# Side-chain swaps in a nanobody against the cyclin-dependent kinases regulatory subunit

The target is the eukaryotic cyclin-dependent kinases regulatory subunit.

Target sequence: MSARQIYYSDKYFDEDFEYRHVMLPKDIAKMVPKNHLMSEAEWRSIGVQQSHGWIHYMKHEPEPHILLFRRKVTGQ

Starting nanobody, numbered sequentially along the chain: QLQLVESGGGLVQAGGSLRLSCTASGSTWKMGWFRQGPGKEREFVAYIIVLVGSTYYADSVKGRFTISRDNAKNTLYLQMNSLKSEDTAVYYCAAKASLSNDEKVWGKGTRVTVSS

The predicted pose of the binder on its target:
Amino acid sequence: MSARQIYYSDKYFDEDFEYRHVMLPKDIAKMVPKNHLMSEAEWRSIGVQQSHGWIHYMKHEPEPHILLFRRKVTGQ
Amino acid sequence: QLQLVESGGGLVQAGGSLRLSCTASGSTWKMGWFRQGPGKEREFVAYIIVLVGSTYYADSVKGRFTISRDNAKNTLYLQMNSLKSEDTAVYYCAAKASLSNDEKVWGKGTRVTVSS
């Protein structure tokens, strides 16, 4: 329930994926698992709100409170 | 303070090639090229997502231009082949330093002129 403090970047792209990163406030960042990338249910449970299909695909070691998301660009 | 220095512009005949360079003074997570032709607004050309190593191109240059980066030299390149008169523009390097700072930094530009 800290959605007002969660920052959502503009989207960026390559040929196959669209990307977004999400910056978590300190309190929420403590809830991020250290040993695996989050499922959709998990990142929704800590307050991240975005449409379906986003994959937490990479850990950003220098700034672990930043979640890196991508999803496939639809073939249409 | 992140600084970007472009080089490699010049005069070239249509059908020819040029390679632009952009050296960054510090870390970046996204780097790219934009251009501004005479009487036109600045337009996107290509970028690299440094974190992932993948690239994205404007339709008008896809297949003719190749963006690449030498990580050790912190230098971005734009290889421009099959140049057309429509490619005449000042080319600007742009970059973002960190994910936590959404500020885009611009170079001063390098001029490319394609003569027929």

Every structure and binding effect described here is a computed prediction, and none has been measured.

1. Will the target be bound less tightly after Lys30Pro in the binder? Yes, far less tightly, by prediction. Binder Lys30, in the first antigen-binding loop, only grazes target Tyr12, yet with proline there the nanobody cannot be placed reliably on the target. So little contact is at stake that the backbone is the likelier cause: proline restricts it and removes an amide hydrogen, which may unsettle the neighbouring Trp29 where it rests on target Tyr12 and His21. The starting sequence remains the working design.

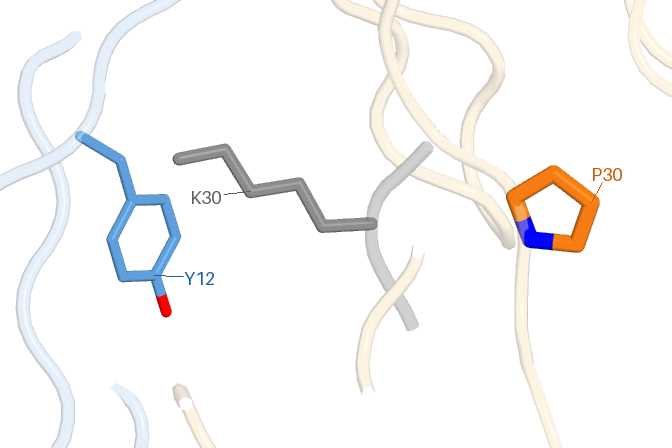
Lys30Pro is shown near target Tyr12, overlaid on the earlier design's pose, with the old side chain gray, the new one orange and target residues blue. Dashes in these pictures mark polar contacts in a single prediction; the description keeps to bonds found in a majority of the models.

2. Does Lys30Leu/Asp102Leu leave the nanobody binding better or worse than the working design? Better, the prediction says. Binder Asp102 sits close to target Asp10, a pairing of like charges, whereas Leu102 is neutral and lies against target Tyr7. Binder Leu30 makes no lasting contact, and elsewhere binder Leu51 comes to rest on target Leu68. Charge relief, new nonpolar contact or an indirect effect of position 30 could each contribute, and this design cannot separate them. Both swaps are carried forward.

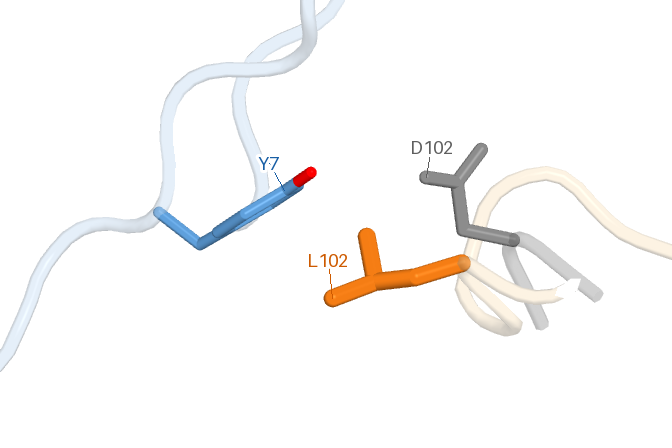
Asp102Leu is shown beside target Tyr7.

3. Does Tyr47Met/Leu99Tyr strengthen or weaken the complex with the target? It weakens the modelled complex greatly. Binder Tyr47 leans on target Phe13 and hydrogen-bonds to its backbone. Binder Leu99, in the third loop, nestles among target His21, His60 and Ile66 while its own backbone bonds to His21. The variant has no dependable pose, so the reasons are inferred: methionine lacks the tyrosine hydroxyl, and an aromatic ring may be too bulky for the leucine's niche. Neither swap is kept.

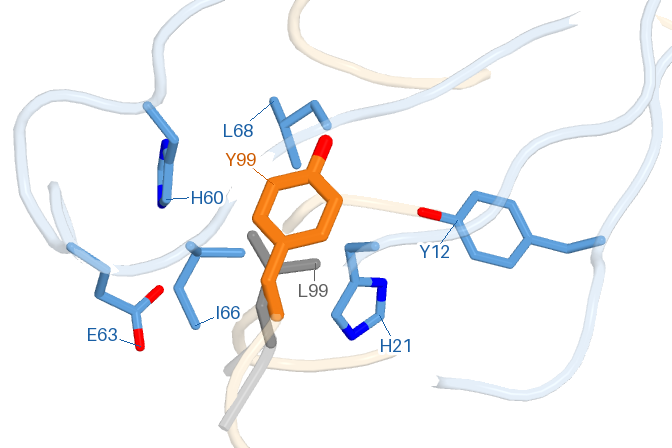
Leu99Tyr is shown among target Tyr12, His21, His60, Glu63, Ile66 and Leu68.

4. Will the nanobody hold the target less tightly after Tyr47Leu/Ser54Asn? Yes, the computed hold is much looser. In the working design, binder Tyr47 bonds to the backbone of target Phe13, and binder Ser54 touches and bonds to target Asp14. After the swaps, no convincing arrangement emerges. A leucine side chain cannot form a hydrogen bond, and asparagine puts its donor farther out than serine does, so either may disturb the grip on this target loop. The working design stands.

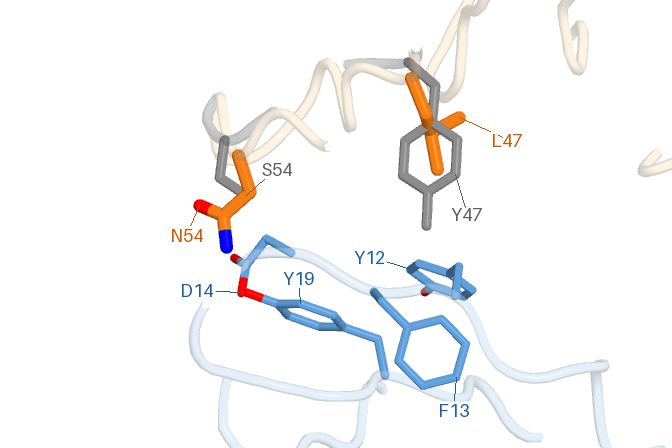
Ser54Asn and Tyr47Leu are overlaid on the earlier pose, with target Tyr12, Phe13, Asp14 and Tyr19.

5. Is binding better or worse with Leu51Asn? It is predicted to be far worse. Binder Leu51, in the second loop, meets target Leu68 on a strand, and with asparagine in its place the binding mode becomes uncertain. As this is the only swap, the loss belongs to position 51. A polar amide probably gives up water against that nonpolar surface without gaining a partner in return. Leu51 stays.

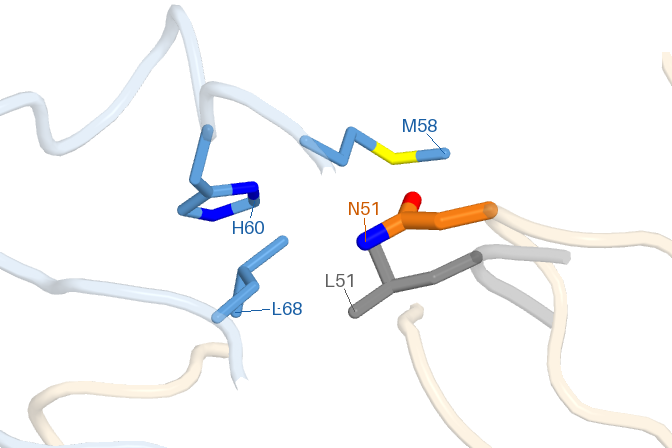
Leu51Asn is shown with target Met58, His60 and Leu68.

6. Does Tyr56Arg strengthen or weaken the complex? It strengthens it in the model. Binder Tyr56 lies against target Phe13 and Asp14, while Arg56 keeps only the Phe13 contact, and binder Tyr47 stops leaning on Phe13. These contacts do not explain the gain. A positive charge may suit a target loop that carries Asp14 and Glu15, although Arg56 shows no salt bridge. The swap joins the working design.

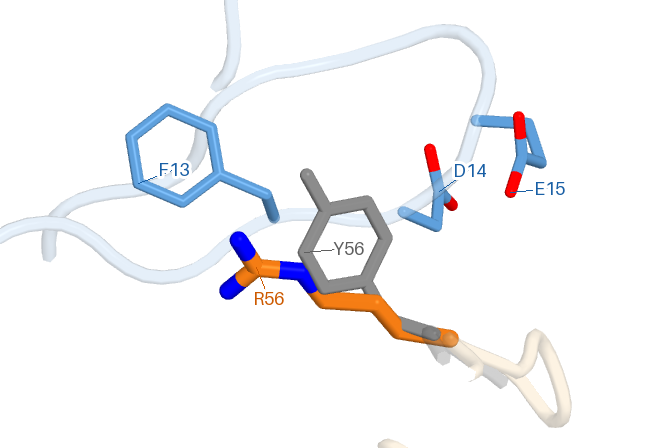
Tyr56Arg is shown next to target Phe13, Asp14 and Glu15.

7. Will the target be bound less tightly after Leu51Phe/Arg56Tyr? Yes, predicted binding is weaker. Binder Phe51 touches target Leu68 just as leucine does, and binder Tyr56 recovers its contact with target Asp14 alongside Phe13. Undoing the favourable arginine swap could account for the decline, so phenylalanine is not shown to be harmful in itself, only unable to make up the difference. The working design is unchanged.

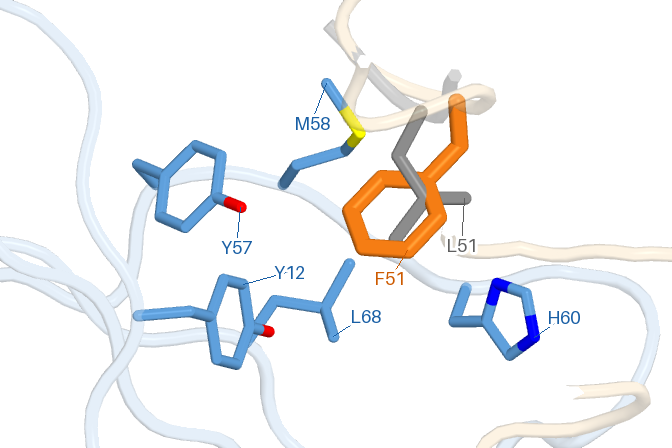
Leu51Phe is shown with target Tyr12, Tyr57, Met58, His60 and Leu68.

8. Does Leu99Ile/Leu102Val make for better or worse binding than the working design? Much worse, as computed. Binder Ile99 keeps the backbone bond to target His21 and still touches His21 and Ile66, but trades His60 for Leu68. Binder Val102 hardly reaches target Tyr7. Binder Leu51 also loses target Leu68 and binder Ser100 loses its bond to target Glu63, while added contacts with target Phe13 and Met23 do not compensate. Both new side chains branch next to the backbone, which may change how the third loop seats. Both are dropped.

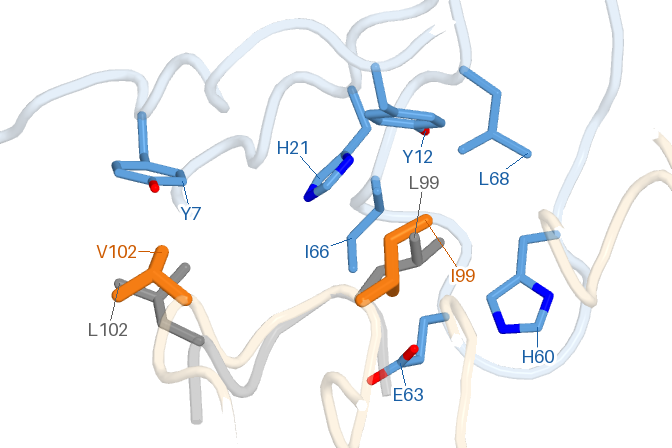
Leu99Ile and Leu102Val are shown with target residues including Tyr7, His21, His60, Ile66 and Leu68.

9. Is the complex strengthened or weakened by Leu51Trp/Ser54Arg? Weakened, according to the prediction. Binder Trp51 keeps target Leu68, reaches Met58 and His60, and hydrogen-bonds to Tyr57. Binder Arg54 replaces serine's hydrogen bond to target Asp14 with salt bridges to Asp14 and Asp16, and also touches Phe17. However, it approaches the like-charged target Arg70, and binder Val52 loses target Tyr57. Repulsion or crowding may outweigh the added contacts, and neither swap is adopted.

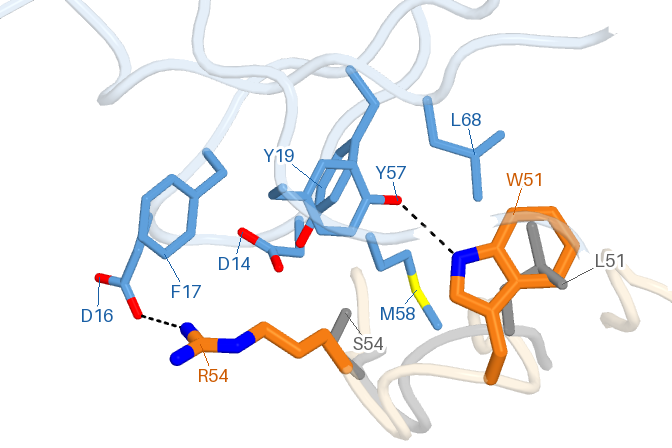
Ser54Arg and Leu51Trp are shown with target residues including Asp14, Asp16, Phe17, Tyr57, Met58 and Leu68.

10. Will Arg56Gln loosen the nanobody's hold on the target? Yes, it is expected to. Binder Arg56 rests on target Phe13, whereas Gln56 rests on Asp14. The backbones of binder Leu99 and Ser100 gain bonds to target Glu63, but the net effect is still a loss. With both glutamine and tyrosine faring worse than arginine, this spot seems to prefer a positive side chain that can also lie against Phe13. Arg56 is retained.

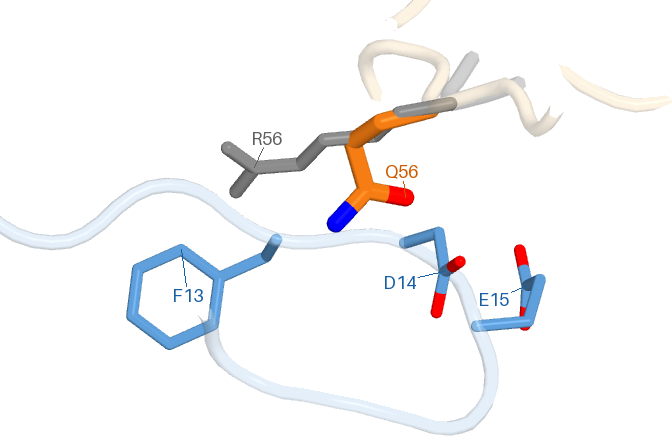
Arg56Gln is shown beside target Phe13, Asp14 and Glu15.

11. Does Leu99Tyr/Ser100Gly leave binding better or worse? Far worse, in the model. The swaps replace binder Leu99, seated on target His21, His60 and Ile66, and binder Ser100, bonded to target Glu63, and no trustworthy pose remains. Tyr99 also appears in design 3, which adds to the suspicion that its ring does not fit, though it is not tested alone in either. Glycine may also make the loop too flexible. The working design stays as it is.

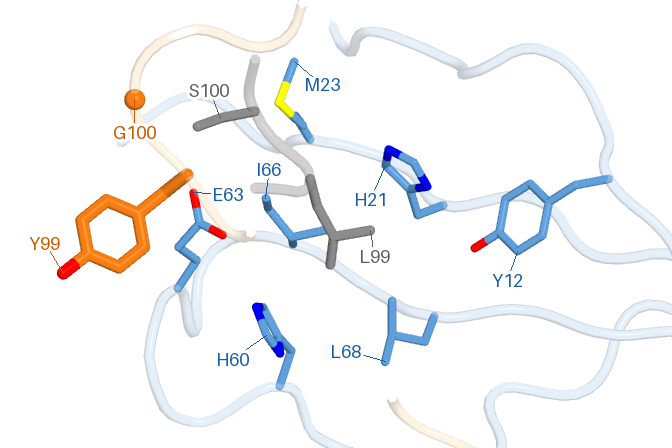
Leu99Tyr and Ser100Gly are overlaid on the earlier pose, near target His21, Met23, His60, Glu63 and Ile66.

12. Does Leu51Ile/Lys104Tyr strengthen or weaken the complex? It strengthens the predicted complex. Binder Ile51 preserves leucine's contact with target Leu68, and binder position 104 has no persistent contact as either lysine or tyrosine. The visible gains are at binder Leu99, which adds a backbone bond to target Glu63 and a contact with Leu68. One or both swaps may help the third loop settle, but their shares cannot be separated. Both enter the working design.

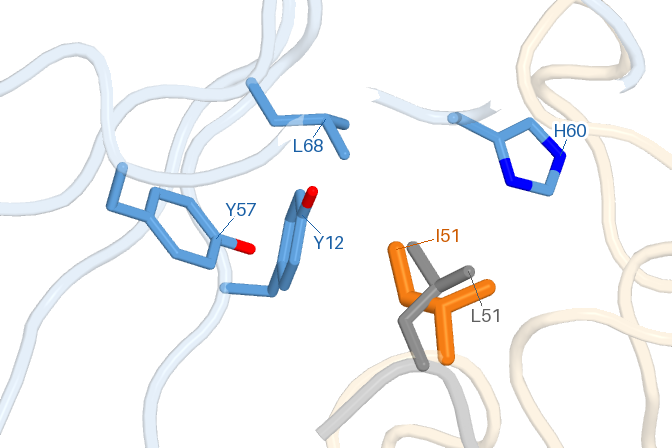
Leu51Ile is shown with target Tyr12, Tyr57, His60 and Leu68.

13. Will the target be bound less tightly after Leu102Asp? No, about equally tightly, by prediction. Binder Leu102 simply lies on target Tyr7. Asp102 hydrogen-bonds to Tyr7 and to the backbone of target Asp10, and touches Ser9 and Asp10, but brings back the like-charge pairing. Binder Leu99 also gives up its two recent gains, while binder Leu30 and Ser100 pick up target Tyr12 and Met23, respectively. The effects appear to cancel. This hints that Lys30Leu matters in design 2, although the surrounding sequence now differs. The working design keeps Leu102.

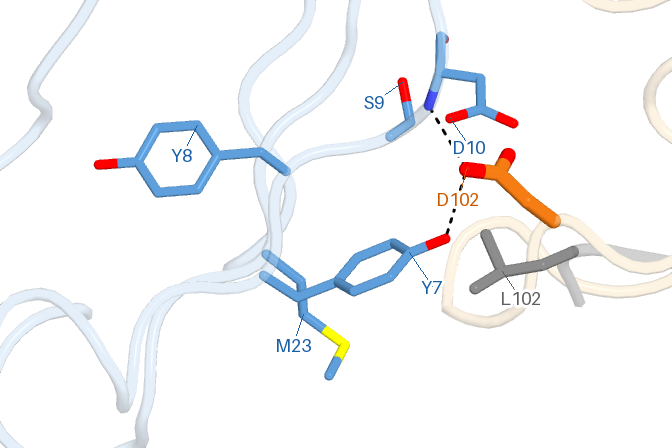
Leu102Asp is shown with target Tyr7, Tyr8, Ser9, Asp10 and Met23.

14. Does the nanobody bind better or worse with Tyr47Arg/Leu102Tyr? Its computed binding is far worse. Beforehand, binder Tyr47 bonds to the backbone of target Phe13 and binder Leu102 touches target Tyr7. Afterwards, the nanobody's position is too uncertain to assign contacts. Designs with methionine, leucine or arginine at 47 all fare very poorly, suggesting that the tyrosine's ring and hydroxyl matter, but each carries a second swap that could be responsible. This pair is discarded.

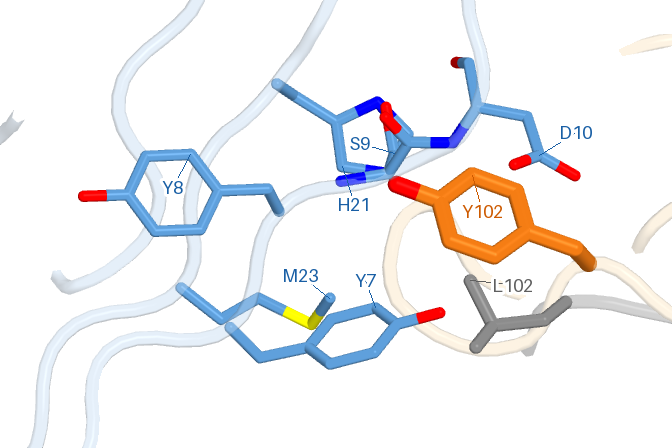
Leu102Tyr is overlaid on the earlier pose, with target Tyr7, Tyr8, Ser9, Asp10, His21 and Met23.

15. Does Val52Lys/Leu102Asn make the complex stronger or weaker? Much weaker, as modelled. Binder Val52 touches target Tyr19 and Tyr57, while Lys52 keeps only Tyr57 and brings a positive charge near target Arg70. Binder Leu99 loses its backbone bond to target Glu63. Binder Asn102 exchanges leucine's nonpolar contact with target Tyr7 for nearly the same bonds as the tolerated aspartate of design 13, so the lysine is the likelier cause. Neither swap is carried forward.

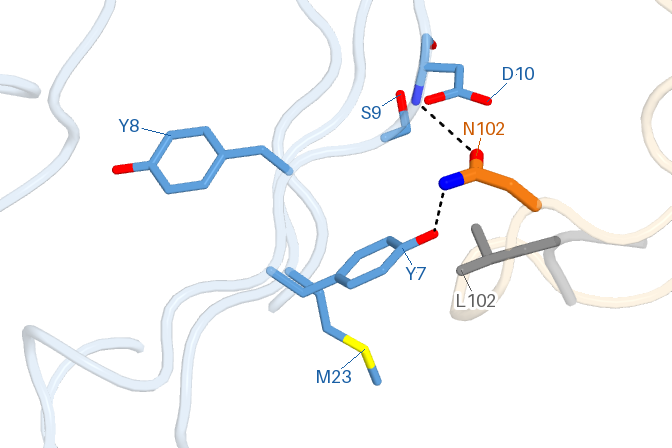
Leu102Asn is shown beside target Tyr7, Tyr8, Ser9, Asp10 and Met23.

16. Will the target be held less tightly after Trp29Phe/Leu99Asn? Yes, predicted affinity falls sharply. Binder Trp29 spans target Tyr12 and His21, and binder Leu99 fits among target His21, His60, Ile66 and Leu68. With both replaced, no credible placement is found. The smaller ring may cover too little surface, and a polar amide probably suits the leucine's largely nonpolar niche poorly, but the blame cannot be divided. The working design keeps both original residues.

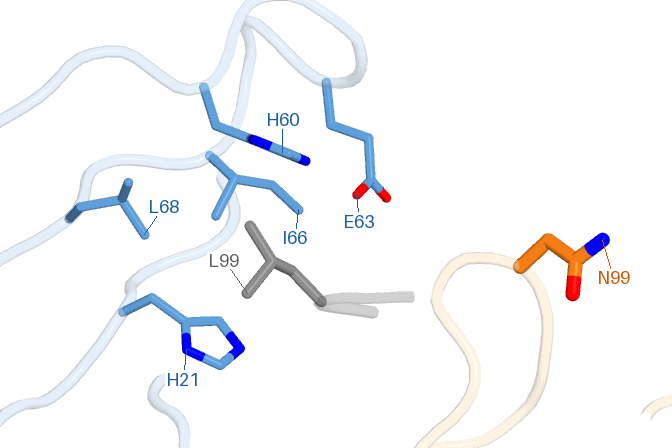
Leu99Asn is overlaid on the earlier pose, among target His21, His60, Glu63, Ile66 and Leu68.

Which design is best overall? It is design 12, which carries Lys30Leu/Leu51Ile/Tyr56Arg/Asp102Leu/Lys104Tyr. It is predicted to bind far better than the starting nanobody, with moderate confidence in the modelled interface.

Final sequence: QLQLVESGGGLVQAGGSLRLSCTASGSTWLMGWFRQGPGKEREFVAYIIVIVGSTRYADSVKGRFTISRDNAKNTLYLQMNSLKSEDTAVYYCAAKASLSNLEYVWGKGTRVTVSS

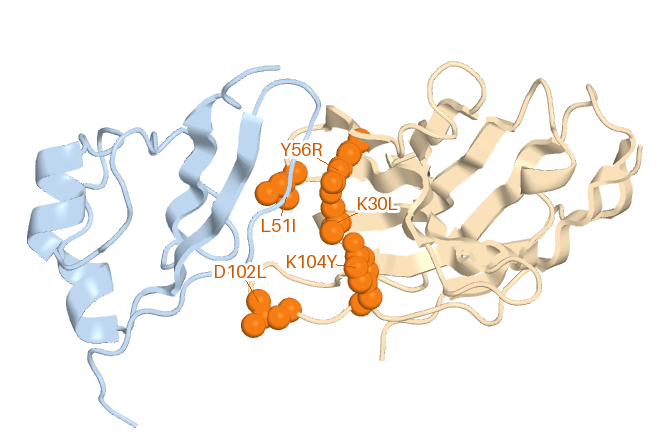
The whole final complex is shown with the target pale blue, the binder pale orange and the side chains that differ from the start as orange spheres.

What does this target want from a binder? The predictions favor nonpolar side chains over its strands and their edges. Binder Leu99 sits among target His21, His60, Ile66 and Leu68, with backbone bonds to His21 and Glu63. Around it, binder Trp29 covers target Tyr12 and His21, binder Ile49 meets target Tyr12 and Tyr19, and binder Val52 meets target Tyr19 and Tyr57. Isoleucine or leucine at binder position 51 suits target Leu68.

Along the target's acidic loop, the predictions favor hydrogen bonding and well-placed positive charge: binder Tyr47 to the backbone of target Phe13, binder Ser54 to target Asp14, binder Arg56 against target Phe13, and binder Lys62 in a salt bridge with target Glu15. Binder position 102 is more permissive, with leucine and aspartate doing about equally well beside target Tyr7.

The clearest things to avoid in the binder, judging by single swaps, are proline at 30, asparagine at 51, and glutamine or tyrosine in place of Arg56. Paired swaps suggest, less surely, leaving Trp29, Tyr47 and Leu99 alone and keeping positive charge off positions 52 and 54, where it approaches target Arg70. Extra contacts do not by themselves bring stronger predicted binding.